Interviewer: How does a nanobody grip a helical surface where greasy and aromatic side chains lie among charged ones? The target is a SMODS-associated and fused to various effectors domain-containing protein from Thomasclavelia.

Target sequence: MKKVLKVELIKNRHIFKNVDIDGYIYDEIRNVRDLDYMKNKVKKSIDWLMERYEINDYMDLELNLYVTGLTVALIEAINFCNLYGVGLVLYHYDKVLDIYYRQDVYLDN

Starting nanobody: QVQLQESGGGLVQPGGSLRLSCAASGFTVSNRIMSWVRQAPGEGREWVSTIDAYFDKLYYADSVEGRFTIARDNVKNTLYLLMDSLKSDDTAVYYCARTRGGGRGWYADYWGQGTQVTVSS

Predicted structure:
């Protein structure tokens, strides 16, 4: 059975009402062109979360990822989850309705 | 359909060399984590080597490091295992696999059929 964690893509980018957040992927992204930083930070953050929540295998983790509009950072998170077998669901903020809505990610194996 | 087909196994004397090949179809090996895994008669599977395309890293089991080399040819979409200084303990069926995880909790999505390597005098 997978452990589900609610995770911000970028720490404190949005105020997420009524959602208990378990962690985040990126703290700060100083250079949006530094894809190597983003790749390594995704792995570091996921490994830290797995240790904190005593998750032994990537396949046992599903991320409910609360995203912003920074496309390059999101794509690196998706790439990692696909290649490392981490489950992934995205949650987007709808400013007009003041809600979060789900987007399933169908990772190609 | 994902398919993996190993070849290049055979009978070799101790100290000899072999090159195993794994032709892949249905996906691009340069975009994936690919591994070699072996199984000796009457034993469980033993991980041998991984090429991690995402982080550009190569990993080897202690038992083969310095003797085996994992490589790929992106034009032919083929994974290789170059085996040198072969020992009798290397006798096994060698499987090519597409795997998940770069050393933590890895498992195979797809396996090849295997190729037999026999090292005997």
């Amino acid at each position: 059975m997978k452990k589900v964690l609610k995770v911000e893509l970028i720490k404190n980018r949005h105020i997420f009402k009524n959602v208990d957040i378990d962690g985040y992927i990126y703290d700060e992204i100083r250079n949006v062109r530094d894809l190597d930083y983003m790749k390594n930070k995704v792995k570091k953050s996921i490994d830290w979360l797995m240790e904190r929540y005593e998750i032994n295998d990537y396949m046992d983790l599903e991320l409910n990822l609360y995203v912003t509009g920074l496309t390059v950072a999101l794509i690196e998170a998706i790439n990692f989850c696909n290649l490392y077998g981490v489950g992934l669901v995205l949650y987007h903020y709808d400013k007009v309705l003041d809600i979060y809505y789900r987007q399933d990610v169908y990772l190609d194996n | 359909q994902v398919q993996l087909q190993e070849s290049g196994g055979g009978l070799v004397q101790p100290g000899g060399s072999l090159r195993l090949s794994c032709a892949a179809s249905g996906f691009t090996v340069s975009n994936r984590i690919m591994s070699w895994v072996r199984q000796a008669p009457g034993e469980g599977r033993e991980w041998v080597s991984t090429i991690d395309a995402y982080f550009d890293k190569l990993y080897y089991a202690d038992s083969v490091e310095g003797r085996f080399t994992i490589a790929r040819d992106n034009v032919k979409n083929t994974l290789y295992l170059l085996m040198d200084s072969l020992k009798s303990d290397d006798t096994a069926v060698y499987y090519c696999a597409r795997t998940r995880g770069g050393g933590r909790g890895w498992y195979a999505d797809y396996w090849g059929q295997g190729t037999q390597v026999t090292v005997s005098s």

Designer: It has to cover the greasy parts without stranding polar groups away from water. Every structure and outcome here comes from computation, not measurement. Numbering runs sequentially along each chain, with no antibody scheme, and each variant is compared with the template, the best design so far.

Interviewer: In which direction do Asp52Phe and Tyr107Trp together push binding?

Designer: Sharply downward, in the prediction. In the template, Asp52 in CDR2 hydrogen-bonds to target Tyr84, and Tyr107 in CDR3 rests against target Met59. The variant has no reliable placement, and neither swap can be blamed alone.

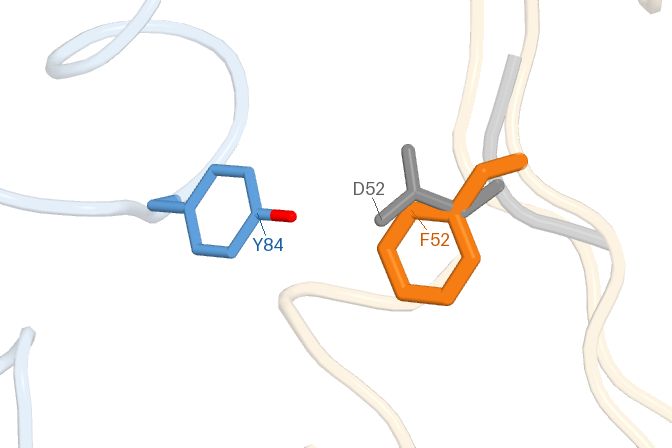
Asp52Phe is overlaid on the template's pose beside target Tyr84, with the old side chain gray, the new one orange and the target blue. In every panel, a dashed line is a polar contact in that particular model; the discussion ignores those that don't recur across predictions.

Interviewer: What's the verdict on Asp52Leu?

Designer: Unfavorable: much weaker predicted binding. Leucine is similar in size to aspartate but cannot accept a hydrogen bond from target Tyr84, which may explain why no convincing complex forms.

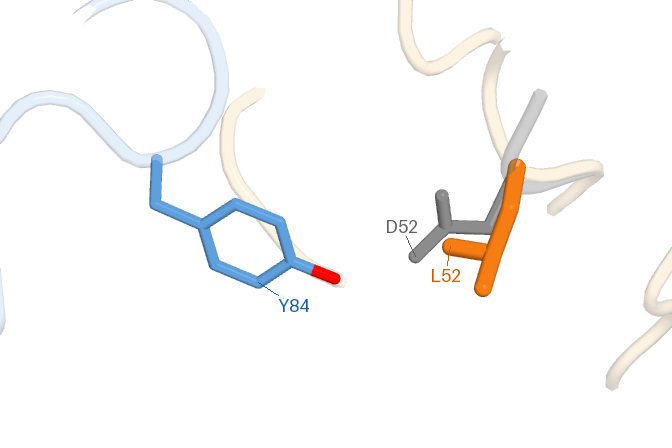
Asp52Leu is overlaid on the template's pose beside target Tyr84.

Interviewer: Is Tyr54Val a gain or a loss?

Designer: A predicted loss. This CDR2 tyrosine nestles against target Lys39, Asn79, Phe80 and Leu83 and hydrogen-bonds to Glu76. Valine is probably too short to fill that space, and the variant's placement is uncertain.

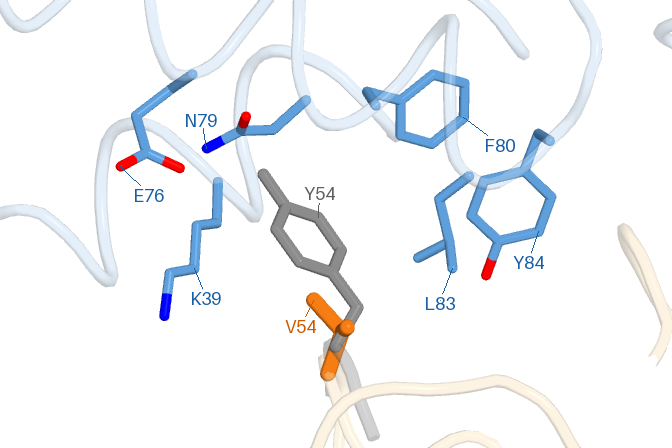
Tyr54Val appears with target Lys39, Glu76, Asn79, Phe80, Leu83 and Tyr84.

Interviewer: Does Arg32Lys tighten or loosen the modelled complex?

Designer: Neither appreciably, so the template stays. In CDR1, arginine grazes target Asn82, Leu83, Asp108 and Asn109; lysine grazes only Leu83, while binder Arg100 gains contact with target Tyr84. With the charge retained, those lost touches seem to matter little.

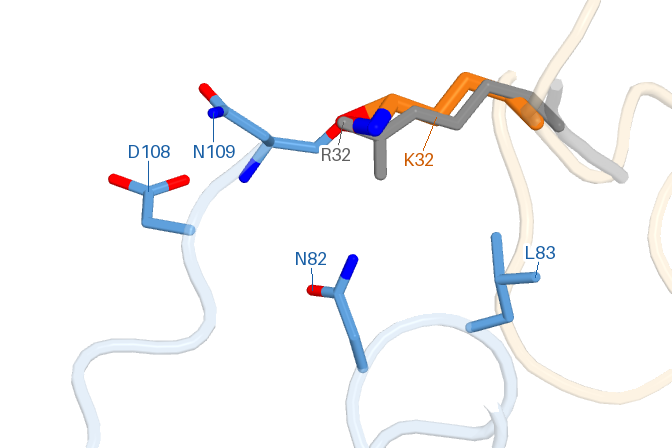
Arg32Lys appears with target Asn82, Leu83, Asp108 and Asn109.

Interviewer: Indicate whether Tyr54Phe raises, lowers or preserves binding.

Designer: It raises predicted binding and becomes the template. The hydrogen bonds to target Glu76 go, but the ring keeps its other neighbors and adds target Tyr84, while its backbone hydrogen-bonds to target Lys39. Contacts also shift elsewhere. Perhaps the hydroxyl's bonds do not repay the cost of taking it out of water.

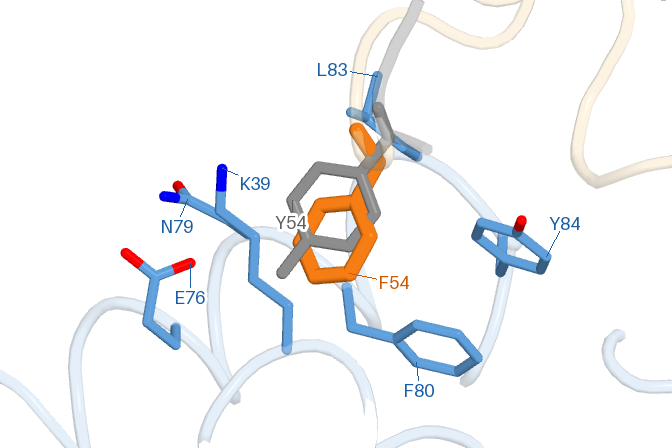
Tyr54Phe appears with target Lys39, Glu76, Asn79, Phe80, Leu83 and Tyr84.

Interviewer: Which way does Ile33Glu push binding?

Designer: Steeply downward in the model, leaving no dependable arrangement. Ile33 in CDR1 lies against target Leu83 and Tyr84, where burying a negative charge is probably costly.

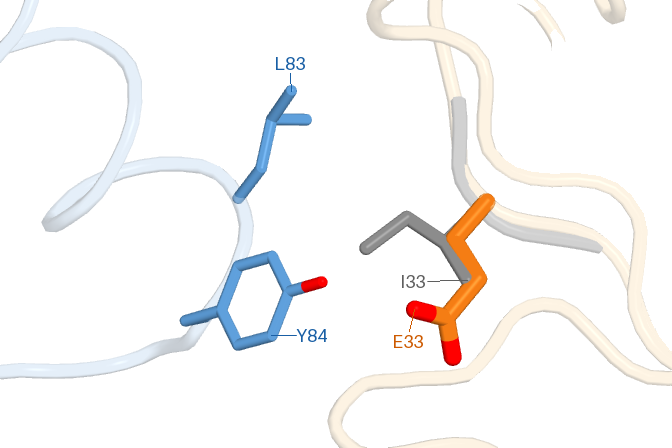
Ile33Glu is overlaid on the template's pose near target Leu83 and Tyr84.

Interviewer: What's the verdict on Ala108Pro in the binder?

Designer: Unfavorable: weaker computed binding. Neither residue holds a lasting target contact, so contacts don't explain it. Proline may restrict the CDR3 backbone awkwardly.

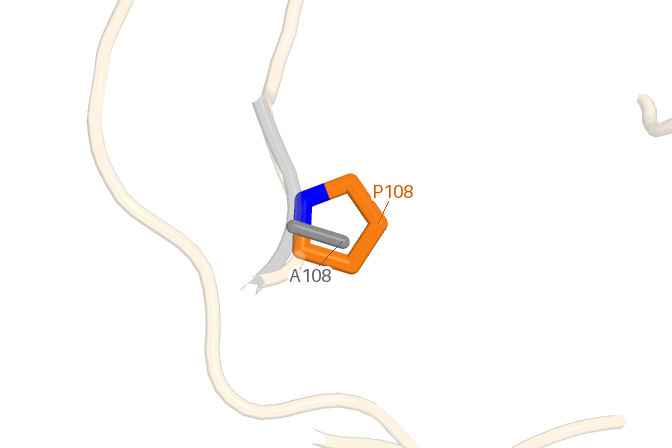
Ala108Pro appears with no target residue close enough to draw.

Interviewer: Is Asp52Tyr a gain or a loss?

Designer: A large predicted loss, with no trustworthy placement. Tyrosine can hydrogen-bond, but its bulky ring probably cannot reproduce aspartate's compact link to target Tyr84.

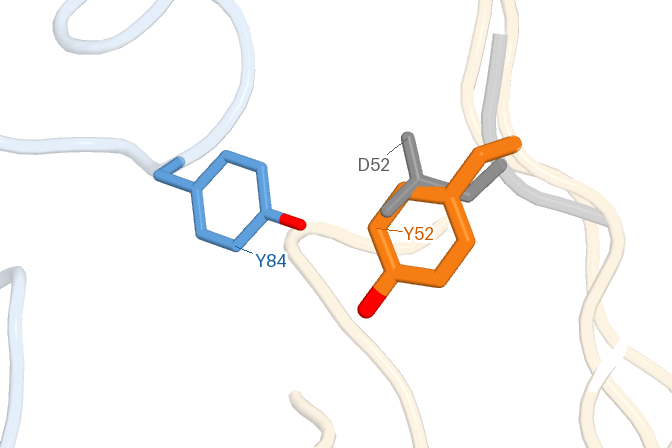
Asp52Tyr is overlaid on the template's pose beside target Tyr84.

Interviewer: Do Arg98Gly and Tyr110Val together tighten or loosen the modelled complex?

Designer: They loosen it greatly, and its geometry becomes uncertain. Neither CDR3 residue steadily contacts the target in this template. They may support the loop from its two ends, but their effects cannot be separated.

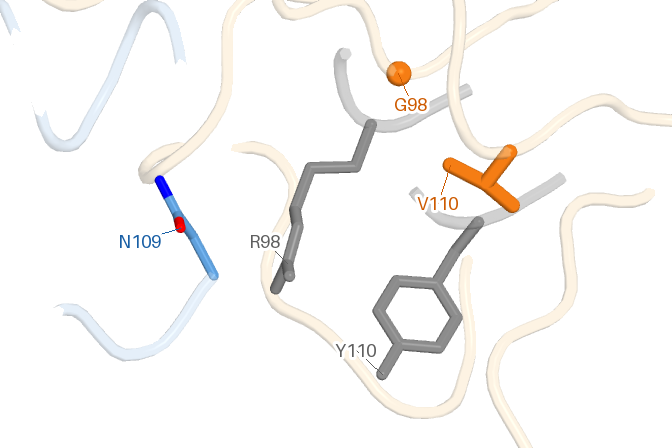
Arg98Gly and Tyr110Val appear with target Asn109.

Interviewer: Does Ile33Met with Gly102Arg raise, lower or preserve binding?

Designer: The pair raises predicted binding greatly, and both swaps enter the template. Methionine covers target Leu83 and Tyr84, as isoleucine does. In CDR3, Gly102 only brushes target Tyr84, and arginine brushes Tyr58 too. Meanwhile, binder Arg104 gains packing and a salt bridge with target Asp47, plus a backbone hydrogen bond with target Tyr58. The loop may sit better, though neither swap earns the credit alone.

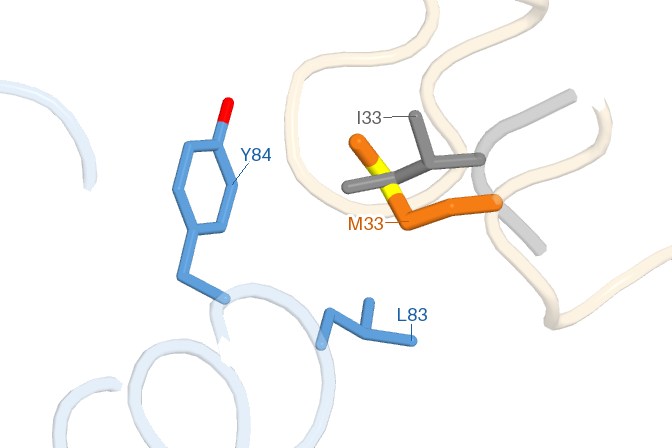
Ile33Met appears with target Leu83 and Tyr84.

Interviewer: In which direction do Phe54Asn and Gly101Trp push binding?

Designer: Far downward, with no credible complex predicted. Phe54 fits against target Lys39, Val42, Asn79, Phe80, Leu83 and Tyr84, while Gly101 in CDR3 shares a backbone hydrogen bond with target Leu83. Asparagine gives up greasy surface and tryptophan may crowd that close approach; either could be responsible.

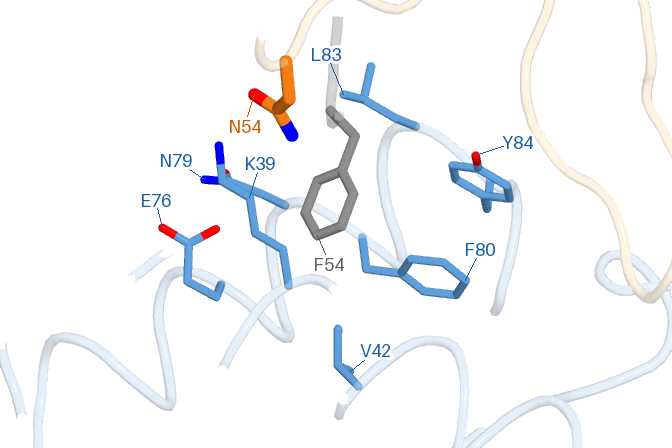
Phe54Asn is overlaid on the template's pose among target residues including Lys39, Val42, Phe80 and Leu83.

Interviewer: What's the verdict on Arg102Tyr?

Designer: Unfavorable: weaker expected binding. Tyrosine presses against target Tyr84, which arginine merely skims, and binder Arg100 gains a salt bridge to target Asp108. However, binder Arg104 loses its packing against target Asp47 and its backbone bond with Tyr58, which may outweigh those gains.

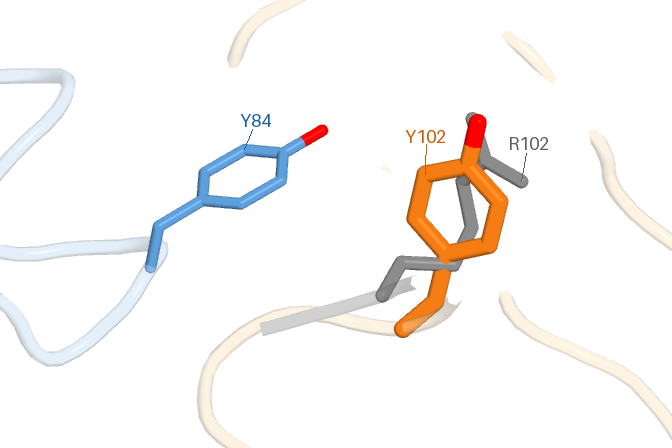
Arg102Tyr appears with target Tyr84.

Interviewer: Is the binder's Asp109Leu a gain or a loss?

Designer: A predicted gain, and the new template. This CDR3 aspartate has no lasting contact, and leucine only grazes target Asp108 and Asn109. Yet binder Arg98 now forms a salt bridge with target Asp108 and hydrogen-bonds to its backbone, while binder Arg100 settles against target Leu83. Removing a negative charge may ease repulsion and free Arg98 to pair across the interface.

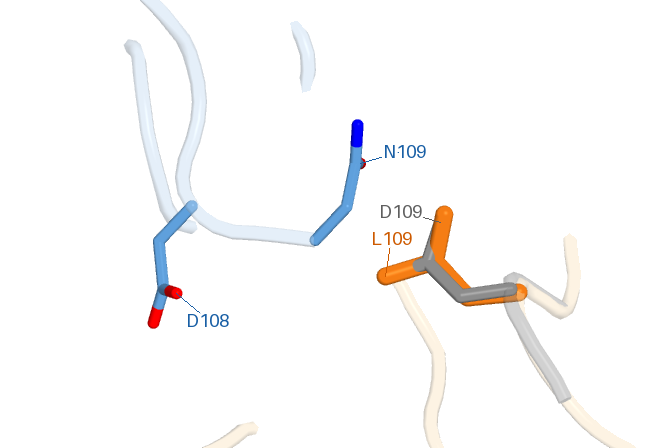
Asp109Leu appears with target Asp108 and Asn109.

Interviewer: Do Arg32Gly and Asp56Gly tighten or loosen the modelled complex?

Designer: They loosen it severely. In this template Arg32 forms a salt bridge with target Asp108, whereas glycine just skims target Leu83. Asp56 in CDR2 gives up a faint touch on target Lys39. Binder Arg98 also loses its bonds to target Asp108, and binder Met33 its packing against target Leu83. The lost charge pairs are plausible culprits, but either glycine could also slacken its loop.

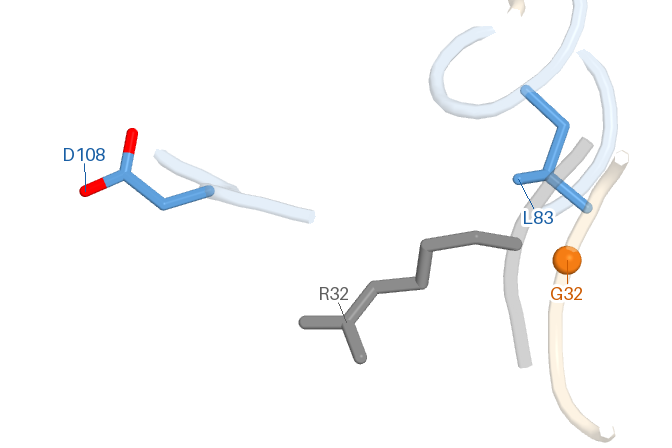
Arg32Gly appears with target Leu83 and Asp108.

Interviewer: Indicate whether Asp52Ile with Arg104Tyr raises, lowers or preserves binding.

Designer: It lowers computed binding drastically, leaving no reliable placement. Isoleucine cannot keep the hydrogen bond to target Tyr84. Arg104 in CDR3 lies along target Asp47, Met50 and Tyr58, making salt bridges to Asp47 and Glu51 that tyrosine cannot replace. Either swap could account for the drop.

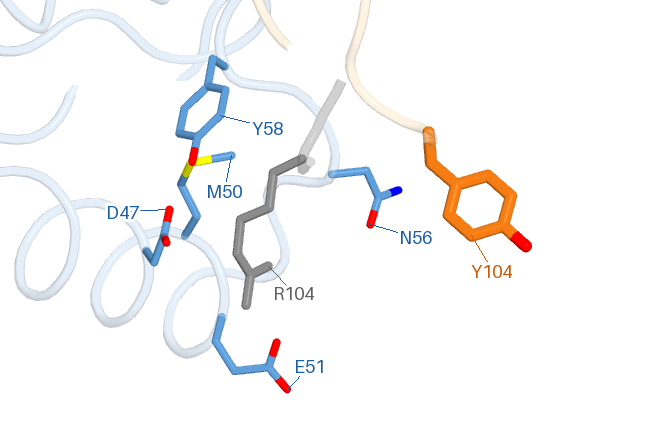
Arg104Tyr is overlaid on the template's pose near target Asp47, Met50, Glu51, Asn56 and Tyr58.

Interviewer: Which way does Trp106Phe push binding?

Designer: Strongly downward, the model predicts. Neither ring steadily touches the target, yet binder Arg98 loses its hydrogen bond to the backbone of target Asp108, and binder Arg100 and Arg102 lose packing against target Leu107 and Tyr84, respectively. The larger ring may brace CDR3 from within.

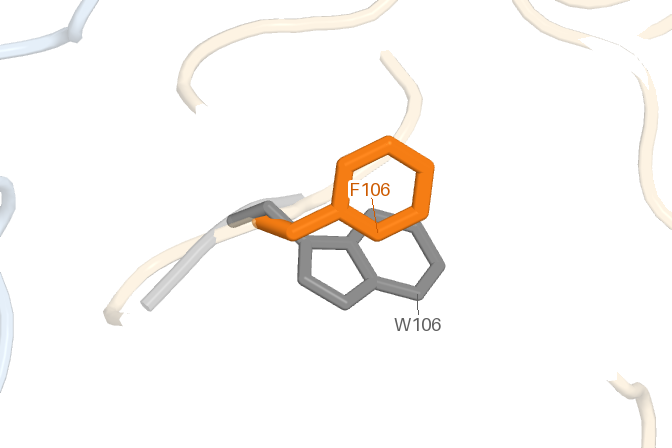
Trp106Phe appears with no target residue close enough to draw.

Interviewer: Which design comes out best overall?

Designer: The one carrying Ile33Met, Tyr54Phe, Gly102Arg and Asp109Leu. It is predicted to bind far better than the start, with a confidently modelled interface.

Final sequence: QVQLQESGGGLVQPGGSLRLSCAASGFTVSNRMMSWVRQAPGEGREWVSTIDAFFDKLYYADSVEGRFTIARDNVKNTLYLLMDSLKSDDTAVYYCARTRGRGRGWYALYWGQGTQVTVSS

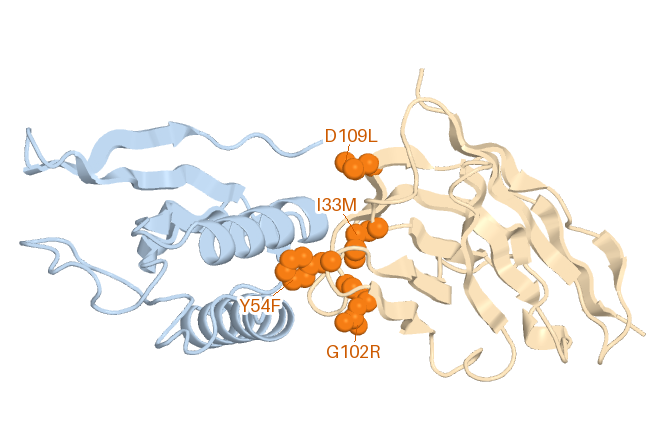
The whole final complex shows the target in pale blue and the binder in pale orange, with side chains that differ from the start as orange spheres.

Interviewer: What does this target want from a binder?

Designer: The predictions favor nonpolar cover around target Phe80, Leu83 and Tyr84, supplied by binder Phe54, Phe55 and Met33, although methionine's benefit is seen only alongside Arg102. They favor small, polar Asp52 as the partner for target Tyr84, and they place binder Gly101 backbone to backbone with target Leu83.

Around that core, they favor positive side chains facing the target's acids: binder Arg104 toward Asp47 and Glu51, and binder Arg32 and Arg98 toward Asp108, with leucine preferred over aspartate at binder position 109.

Within the binder, they argue against greasy or aromatic replacements at 52, a negative charge at 33, a small side chain at 54 and tyrosine at 102. They also favor keeping Trp106 and Ala108, which may shape CDR3 without steadily touching the target.